# Recognition of a Deinococcus DUF4258 protein by a nanobody

The target is a DUF4258 domain-containing protein from Deinococcus.

Target sequence: MKKAPHPAHRYRHTAEKVRERYGLRLTRAAYRDLCARIRADLAQDRLLTYPANGTRLFLHVPWRGVTLRLIWCPHTHLIITAHHPHARWERKRARRHARQEDRAA

Starting nanobody, numbered sequentially along the chain: EVQLVESGGRLVRTGGSLRLSCAASGSISSFGAAGWFRQAPGKEREVVALIGRNSGEPWHADFVKGRFTISRDNAKNTVYLQMNSLKPEDTAVYYCAAFSSRSPKAYWGQGTQVTVSS

The two are predicted to dock like this:
């Protein structure tokens, strides 16, 4: 029986994105520890955070030598997903979309 | 409540430099984080740089790394963005923002226009 948005589902999705987008392995134990650390760090203003869509937050979280760009649910205290880093290829894609909009305008 | 007022946006030539300032009406040290965002015509607002109260080193987006530097002066209650080696693609309205970890609110300034000519 499938339960949405179960903590195990959040872990699996986040781990997949961390692997795909950062090349790092996020274990279940590390996910749980990271969520607990994020909760504590937010209470002490130790994280760079800003609004994402809805009630969600972007967080910049140092982890294993990189800065993870994470989406956080402040209500469930869980990482929802890991967003792409601000890499050069993402900037090039955004510029391509902007040129397409300019031609349509 | 906190009000943010940006200043310093102007027309500059490619390769030029510009410093943006963001003055806050309340104590800037009460924010968990502050930052600069920008929005060019027809594009979504994007994060440029972030600086936090207790979060260690500032963060800069890859597209400005080595060219822009965010800084904070708590005594003057001001956040800065030093912009060097400006390019036409840096043309945008630049917004200062502050984010409290104790409130769901985000505070935004009115924006300041930066135009980089070839």
């Amino acid at each position: 029986m499938k339960k949405a948005p179960h903590p195990a589902h959040r872990y699996r999705h986040t781990a997949e994105k961390v692997r795909e987008r950062y090349g790092l392995r996020l274990t279940r134990a590390a996910y749980r520890d990271l969520c607990a650390r994020i909760r504590a760090d937010l209470a002490q203003d130790r994280l760079l955070t800003y609004p994402a869509n809805g009630t969600r937050l972007f967080l910049h979280v140092p982890w294993r030598g990189v800065t993870l760009r994470l989406i956080w649910c402040p209500h469930t205290h869980l990482i929802i997903t890991a967003h792409h880093p601000h890499a050069r290829w993402e900037r090039k894609r955004a510029r391509r979309h902007a040129r397409q909009e300019d031609r349509a305008a | 409540e906190v009000q943010l007022v940006e200043s310093g946006g102007r027309l500059v030539r490619t390769g030029g430099s510009l410093r943006l300032s963001c003055a806050a009406s309340g104590s800037i040290s009460s924010f968990g984080a502050a930052g600069w965002f920008r929005q060019a015509p027809g594009k979504e607002r994007e994060v440029v740089a972030l600086i936090g109260r207790n979060s260690g080193e500032p963060w800069h987006a890859d597209f400005v790394k080595g060219r822009f530097t965010i800084s904070r002066d708590n005594a003057k209650n001001t956040v800065y963005l030093q912009m060097n080696s400006l390019k036409p693609e840096d043309t945008a309205v630049y917004y200062c923002a502050a984010f409290s970890s104790r409130s769901p609110k985000a505070y935004w300034g009115q924006g300041t226009q930066v135009t980089v000519s070839s």

All structures here are computed rather than measured, as is every verdict on whether an edit strengthens, weakens or preserves binding.

## CDR2 and the target's Asp45 loop

The first design makes the edit R53Y in the starting nanobody, which serves as the template until a design improves on it. Arg53, in CDR2, lies against target Asp45 and forms a salt bridge with it. The predicted effect on binding is strongly unfavorable. The variant cannot be placed reliably on the target, and losing the charge pair is a plausible cause.

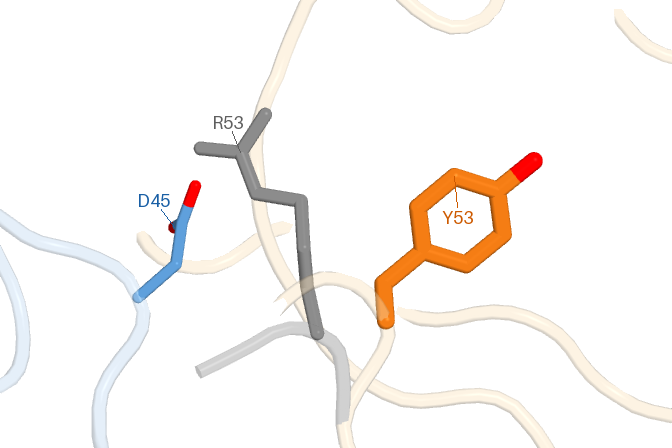
R53Y is overlaid on the template's pose beside target Asp45, with the old side chain gray, the new one orange and the target blue. Each close-up shows one of several predicted models, with close polar atoms joined by dashes; the text goes by what most predictions agree on, which may be fewer bonds.

N54R and S55F alter the next two CDR2 positions. Asn54 hydrogen-bonds to the target backbone at Gln44 and Asp45 and touches Arg46, while Ser55 rests on target Arg46, Leu47 and Leu48. Think of the pair as a predicted downgrade. Arg54 keeps only the Gln44 bond, Phe55 touches only Arg46, and binder Arg53 loses its packing against Asp45. The larger side chains probably fit this loop less closely.

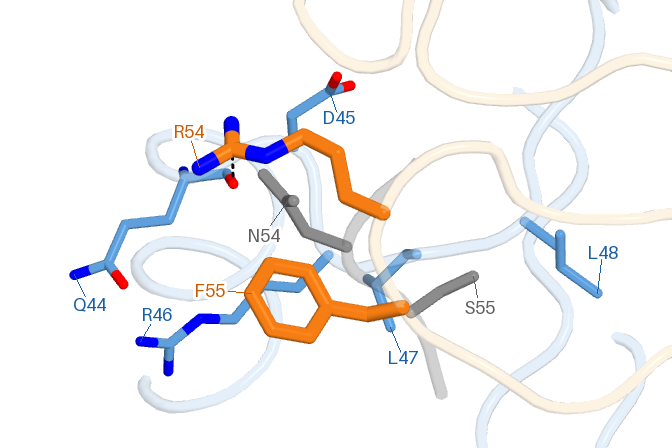
N54R and S55F are shown with target residues Gln44 through Leu48.

G52V and W59N also fall in CDR2, where Gly52 grazes target Leu48 and Trp59 leans on target His60. Once both are in place, the nanobody is expected to bind far more loosely. No dependable pose emerges, so crowding at 52 and loss of the aromatic ring at 59 both remain possible causes.

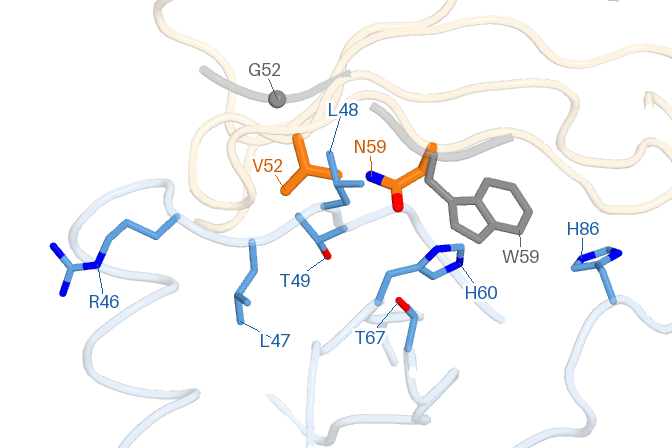
G52V and W59N are overlaid on the template's pose near target Leu48, His60 and His86.

The next design combines L50E in CDR2 with R102Y in CDR3. Leu50 sits against target Leu48 and Tyr50, and Arg102 only brushes target Ala43 and Asp45. The computed effect is strongly unfavorable, and the binding geometry is uncertain. Burying a carboxylate against leucine and tyrosine would be costly, although the two edits cannot be separated.

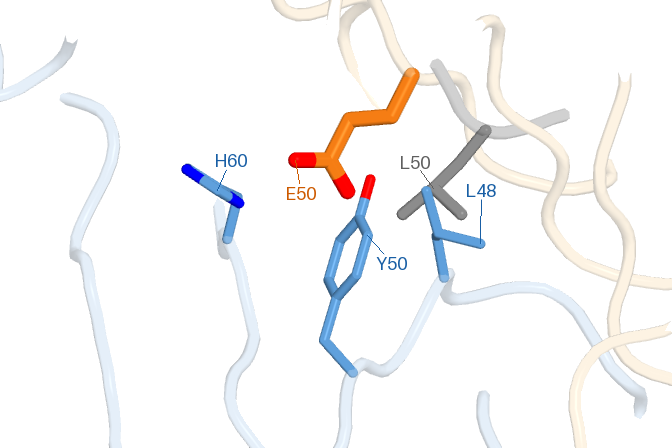
L50E is shown with target Leu48, Tyr50 and His60.

## CDR3 along target Leu42 to Pro51

R102Q changes that lightly engaged arginine alone. Think of it as a neutral edit for predicted binding, so the template keeps Arg102. Gln102 gains a hydrogen bond to the backbone of target Leu42, which may do little more than replace a bond to water.

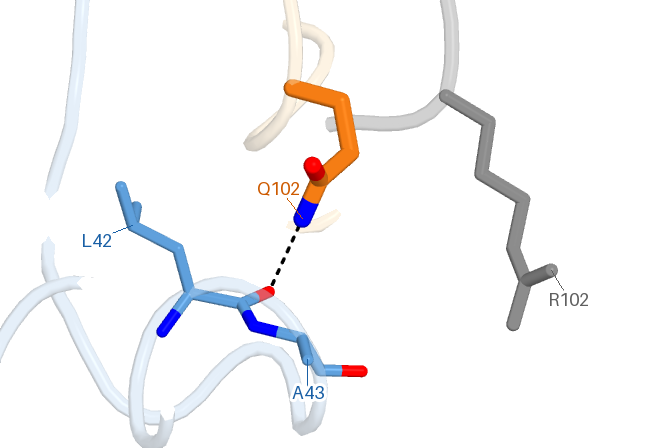
R102Q is shown near target Leu42 and Ala43, with the template overlaid on the new pose.

S101Q lengthens the neighboring serine, which touches target Leu42 and hydrogen-bonds to its backbone and to Asp45. With this edit, the nanobody is predicted to bind about as before, and Ser101 stays. Gln101 contacts target Leu42, Asp45 and Thr49 and bonds to the Leu47 backbone. The serine's bonds disappear, as does binder Phe99's contact with Thr49, so gains and losses may cancel.

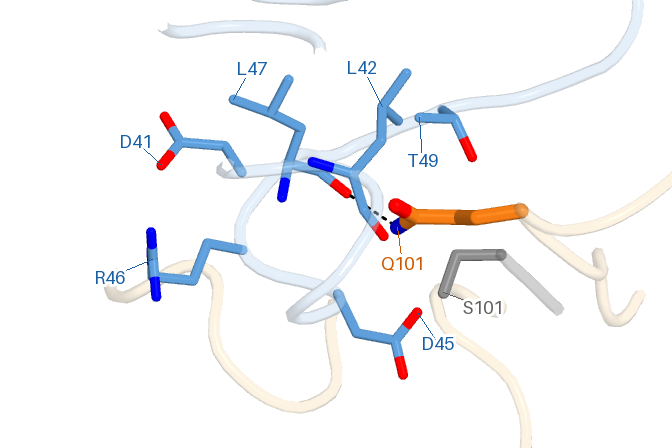
S101Q is shown among target Leu42, Asp45, Leu47 and Thr49.

R53L and F99V replace the salt-bridging arginine and a CDR3 phenylalanine that covers target Thr49, Tyr50 and Pro51. Their modelled effect is strongly unfavorable. No trustworthy pose results. The missing charge is a reasonable suspect, but this design isolates neither edit.

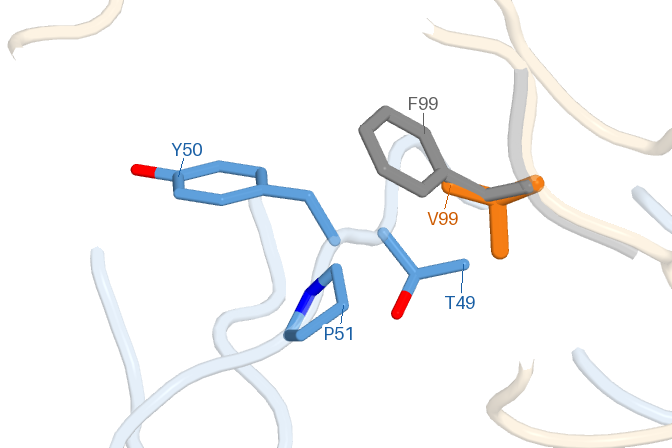
F99V is overlaid on the template's pose beside target Thr49, Tyr50 and Pro51.

## CDR1 and the surroundings of target Leu48

A33L in CDR1 comes with I51T in CDR2. Ala33 rests on target Leu48, which Ile51 scarcely reaches. Think of these edits as a downgrade in computed binding. Leu33 adds a contact with target Thr49 and Thr51 remains marginal, but CDR2 loses contacts with target Asp45 and Leu47, including a backbone hydrogen bond. Bulk at 33 may pry the neighboring loop away.

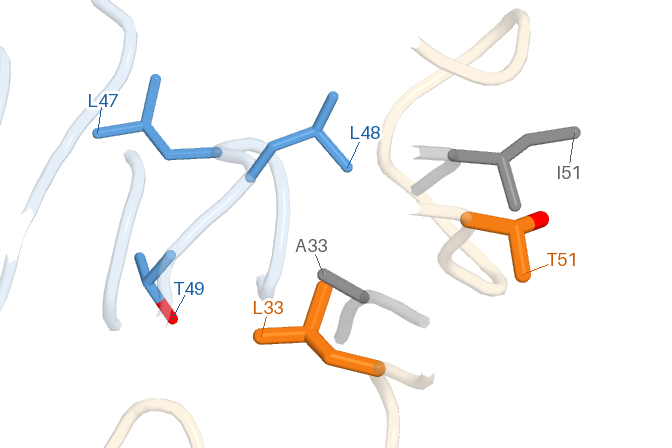
A33L and I51T are shown with target Leu47, Leu48 and Thr49.

G32F puts a ring on a CDR1 glycine that skims target Asp45 and Leu47. Once it is made, the nanobody is expected to bind more loosely. Phe32 lies against Asp45, while binder Arg53, Ala33 and Phe99 lose packing against Asp45, Leu48 and Thr49, respectively. The ring seems to find room at its neighbors' expense.

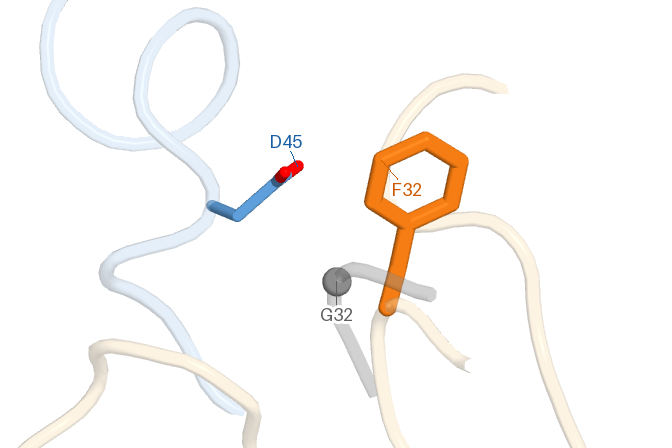
G32F is shown beside target Asp45.

W59T and R102W remove the CDR2 tryptophan that meets target His60 and put one in CDR3, where Arg102 lies near target Ala43 and Asp45. The predicted effect is strongly unfavorable, with no reliable placement. Both designs lacking Trp59 have fared badly, which suggests that its ring matters, though each carries a second edit.

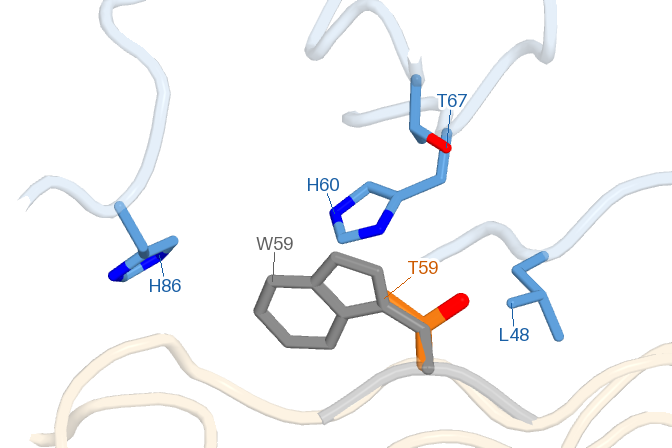
W59T is overlaid on the template's pose near target Leu48, His60, Thr67 and His86.

## The side chains facing target Asp45

R53T substitutes a short, uncharged side chain for the arginine paired with target Asp45. Think of it as a predicted downgrade. Thr53 finds no lasting contact, and binder Asn54 lets go of target Gln44, Asp45 and Arg46, although CDR3 gains contacts with Asp45. The salt bridge apparently helps hold its neighbor in position too.

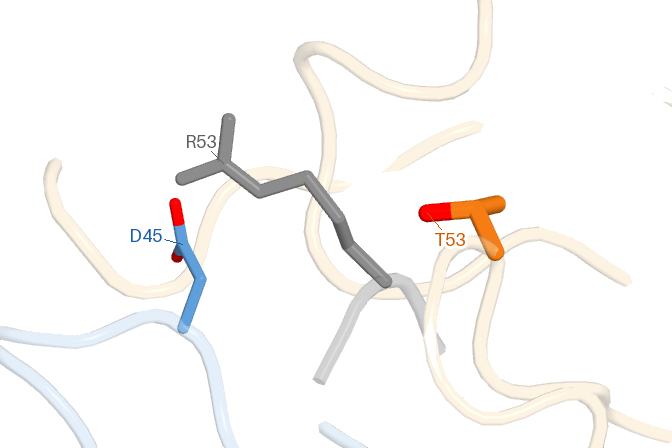
R53T is shown beside target Asp45.

R53Y returns alongside S101M, so that both the salt bridge and the serine's hydrogen bond to target Asp45 are edited. With the two in place, the nanobody is modelled to bind more loosely. The drop is smaller than for R53Y alone, but without a credible pose the contacts cannot explain why.

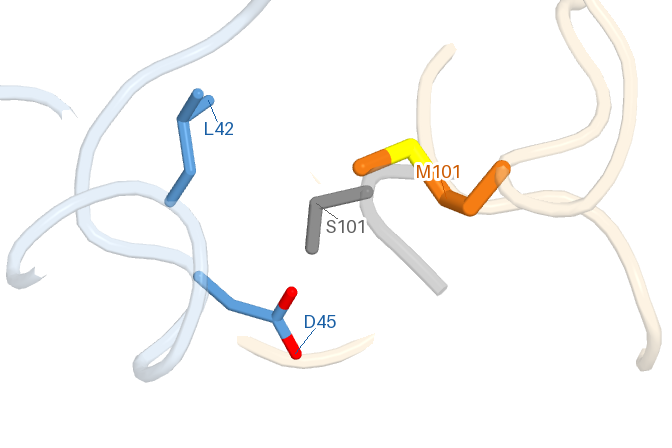
S101M is shown with target Leu42 and Asp45.

R53K exchanges the arginine facing target Asp45 for lysine. The predicted effect is favorable, and this design becomes the template. Lys53 preserves both the packing and the salt bridge. Binder Arg102 settles against target Ala43, while binder Ala33 and Asp62 lose packing against Leu48 and His86, respectively. The retained charge probably explains why lysine is tolerated, but the contacts do not show why it surpasses arginine.

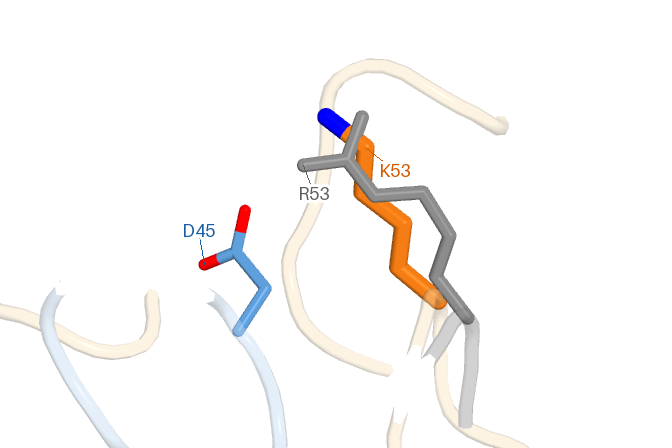
R53K is shown beside target Asp45.

On this template, G32A adds a methyl group near target Asp45 and Leu47, and S101D replaces the serine that touches target Leu42 and bonds to Asp45. Think of the pair as a large predicted downgrade. The pose is unresolved. Repulsion between the two aspartates is a likely contributor, and crowding at 32 may add to it.

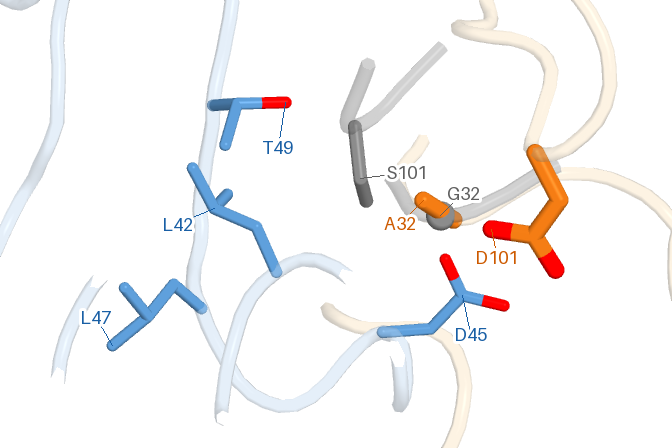
G32A and S101D are overlaid on the template's pose near target Leu42, Asp45, Leu47 and Thr49.

K53L replaces the salt-bridging lysine, and P104L replaces a CDR3 proline resting on target Thr55. Once both are made, the nanobody is predicted to bind about as before, and neither is kept. The pose shifts: Leu53 has no stable contact and binder Asn54 loses its hold, but Leu104 reaches target Leu57 and Pro74. Binder Ser100 and Asp62 also gain hydrogen bonds to Asp45 and His86, respectively. These additions may offset the lost salt bridge.

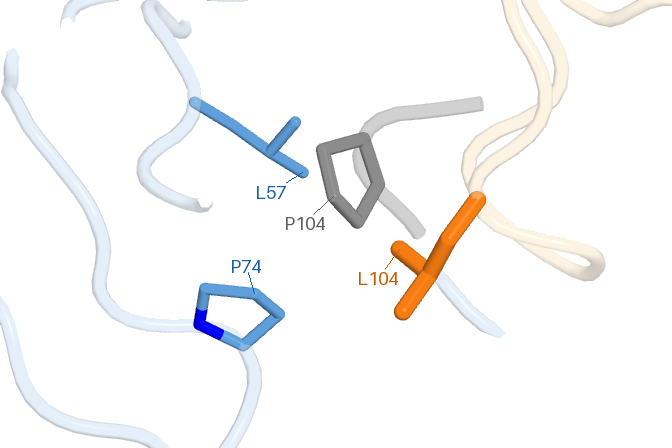
P104L is shown with target Leu57 and Pro74, with the template overlaid on the new pose.

## The target's Thr49 strand and adjoining loop

A33N introduces an amide in CDR1, where the template's alanine just reaches target Thr49. The computed effect is unfavorable. Asn33 hydrogen-bonds to Thr49 and the target's Leu47 backbone, yet CDR3 loses packing against target Leu42 and Ala43. The new bonds may not repay that loss and the cost of stripping water from the amide.

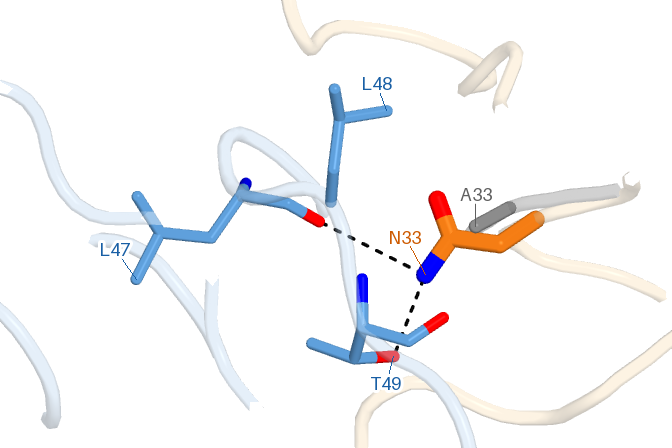
A33N is shown with target Leu47, Leu48 and Thr49.

A33F enlarges the same alanine, while E57S shortens a CDR2 glutamate at the fringe of target Leu48. Think of this design as a steep downgrade in predicted binding. Phe33 contacts target Leu48 and Thr49, and Ser57 has no persistent partner. Binder Lys53 loses its salt bridge, and Asn54 its bond to target Gln44. As with leucine, bulk at 33 plausibly displaces CDR2, though E57S may contribute.

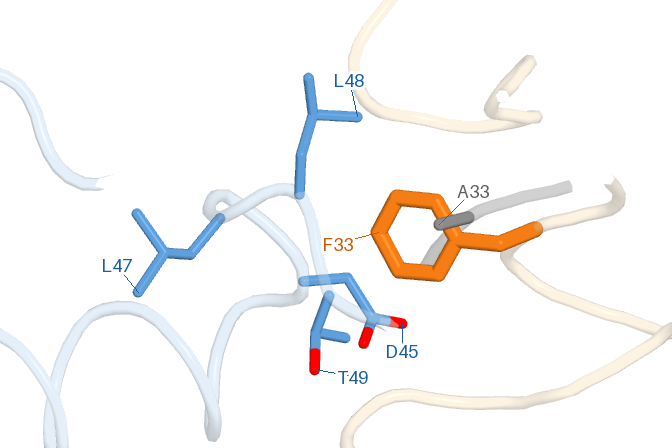
A33F is shown with target Asp45, Leu47, Leu48 and Thr49.

F99V and A106F redistribute bulk within CDR3. Phe99 spans target Thr49, Tyr50 and Pro51, and Ala106 touches only Pro51. With both edits, the nanobody is predicted to bind more tightly, and this design becomes the template. Val99 retains Thr49 and Tyr50, while Phe106 spreads across target Pro51, Thr55 and Leu57. Binder Ala97 gains Pro51 and binder Pro104 moves from Thr55 to Pro74, although packing against target Leu42 and Ala43 is lost. The smaller valine may make room for the new ring to cover nonpolar surface, but neither edit can be credited alone.

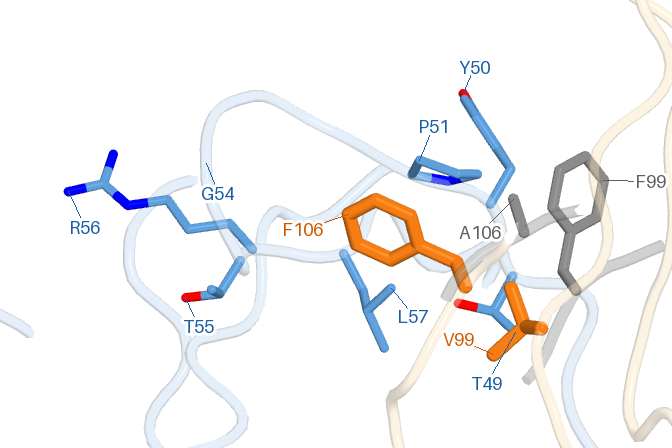
F99V and A106F are shown with target Thr49, Tyr50, Pro51, Thr55 and Leu57.

N54R and S55V revisit CDR2, where Asn54 bonds to the target backbone at Gln44 and Asp45, and Ser55 lies along target Arg46 to Leu48. The modelled effect is unfavorable. Val55 preserves the serine's contacts, and Arg54 still bonds to Gln44 and Asp45, but binder Ala97 loses target Pro51. Arg54 also brings its positive charge close to target Arg46, so repulsion is a likely cause.

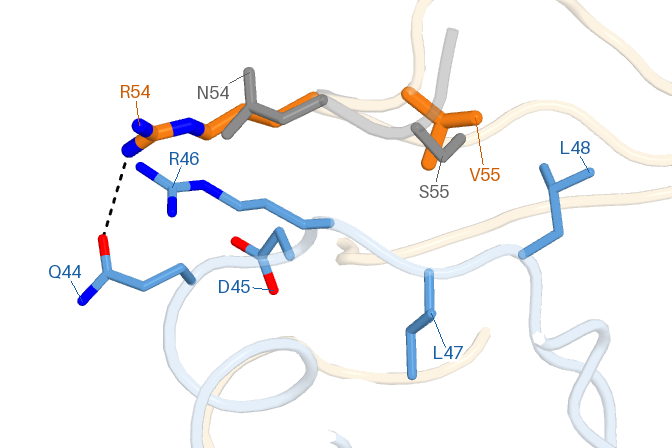
N54R and S55V are shown with target residues Gln44 through Leu48.

## The whole interface

The best design carries R53K, F99V and A106F. It is predicted to bind far better than the starting nanobody, with moderate confidence in the modelled interface.

Final sequence: EVQLVESGGRLVRTGGSLRLSCAASGSISSFGAAGWFRQAPGKEREVVALIGKNSGEPWHADFVKGRFTISRDNAKNTVYLQMNSLKPEDTAVYYCAAVSSRSPKFYWGQGTQVTVSS

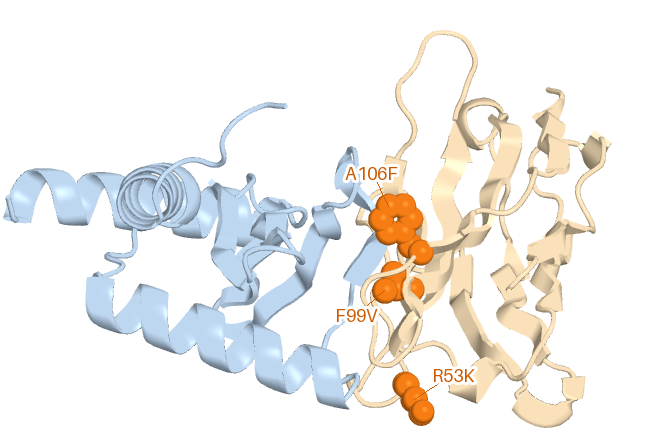
The final complex is shown with the target pale blue, the binder pale orange and the side chains that differ from the start as orange spheres.

Along the target's Gln44 to Leu48 stretch, the predictions favor a positive charge at binder position 53, preferably lysine, paired with Asp45. Compact polar residues support it: Asn54 and Ser55 follow the target loop, and Ser101 bonds to Asp45. Glutamine is tolerated at 101 or 102.

Across the target's strands, they favor nonpolar and aromatic cover. Binder Phe37, Val47 and Leu50 gather around Tyr50, Trp59 meets His60, and Val99 with Phe106 spans the surface from Thr49 to Leu57.

The predictions argue against enlarging binder Gly32 or Ala33, or removing the charge at 53 without compensation elsewhere. Paired edits also caution against acidic residues at 50 or 101, arginine at 54 and loss of Trp59. An added contact tends not to improve predicted binding when it loosens CDR2's hold on the Asp45 loop.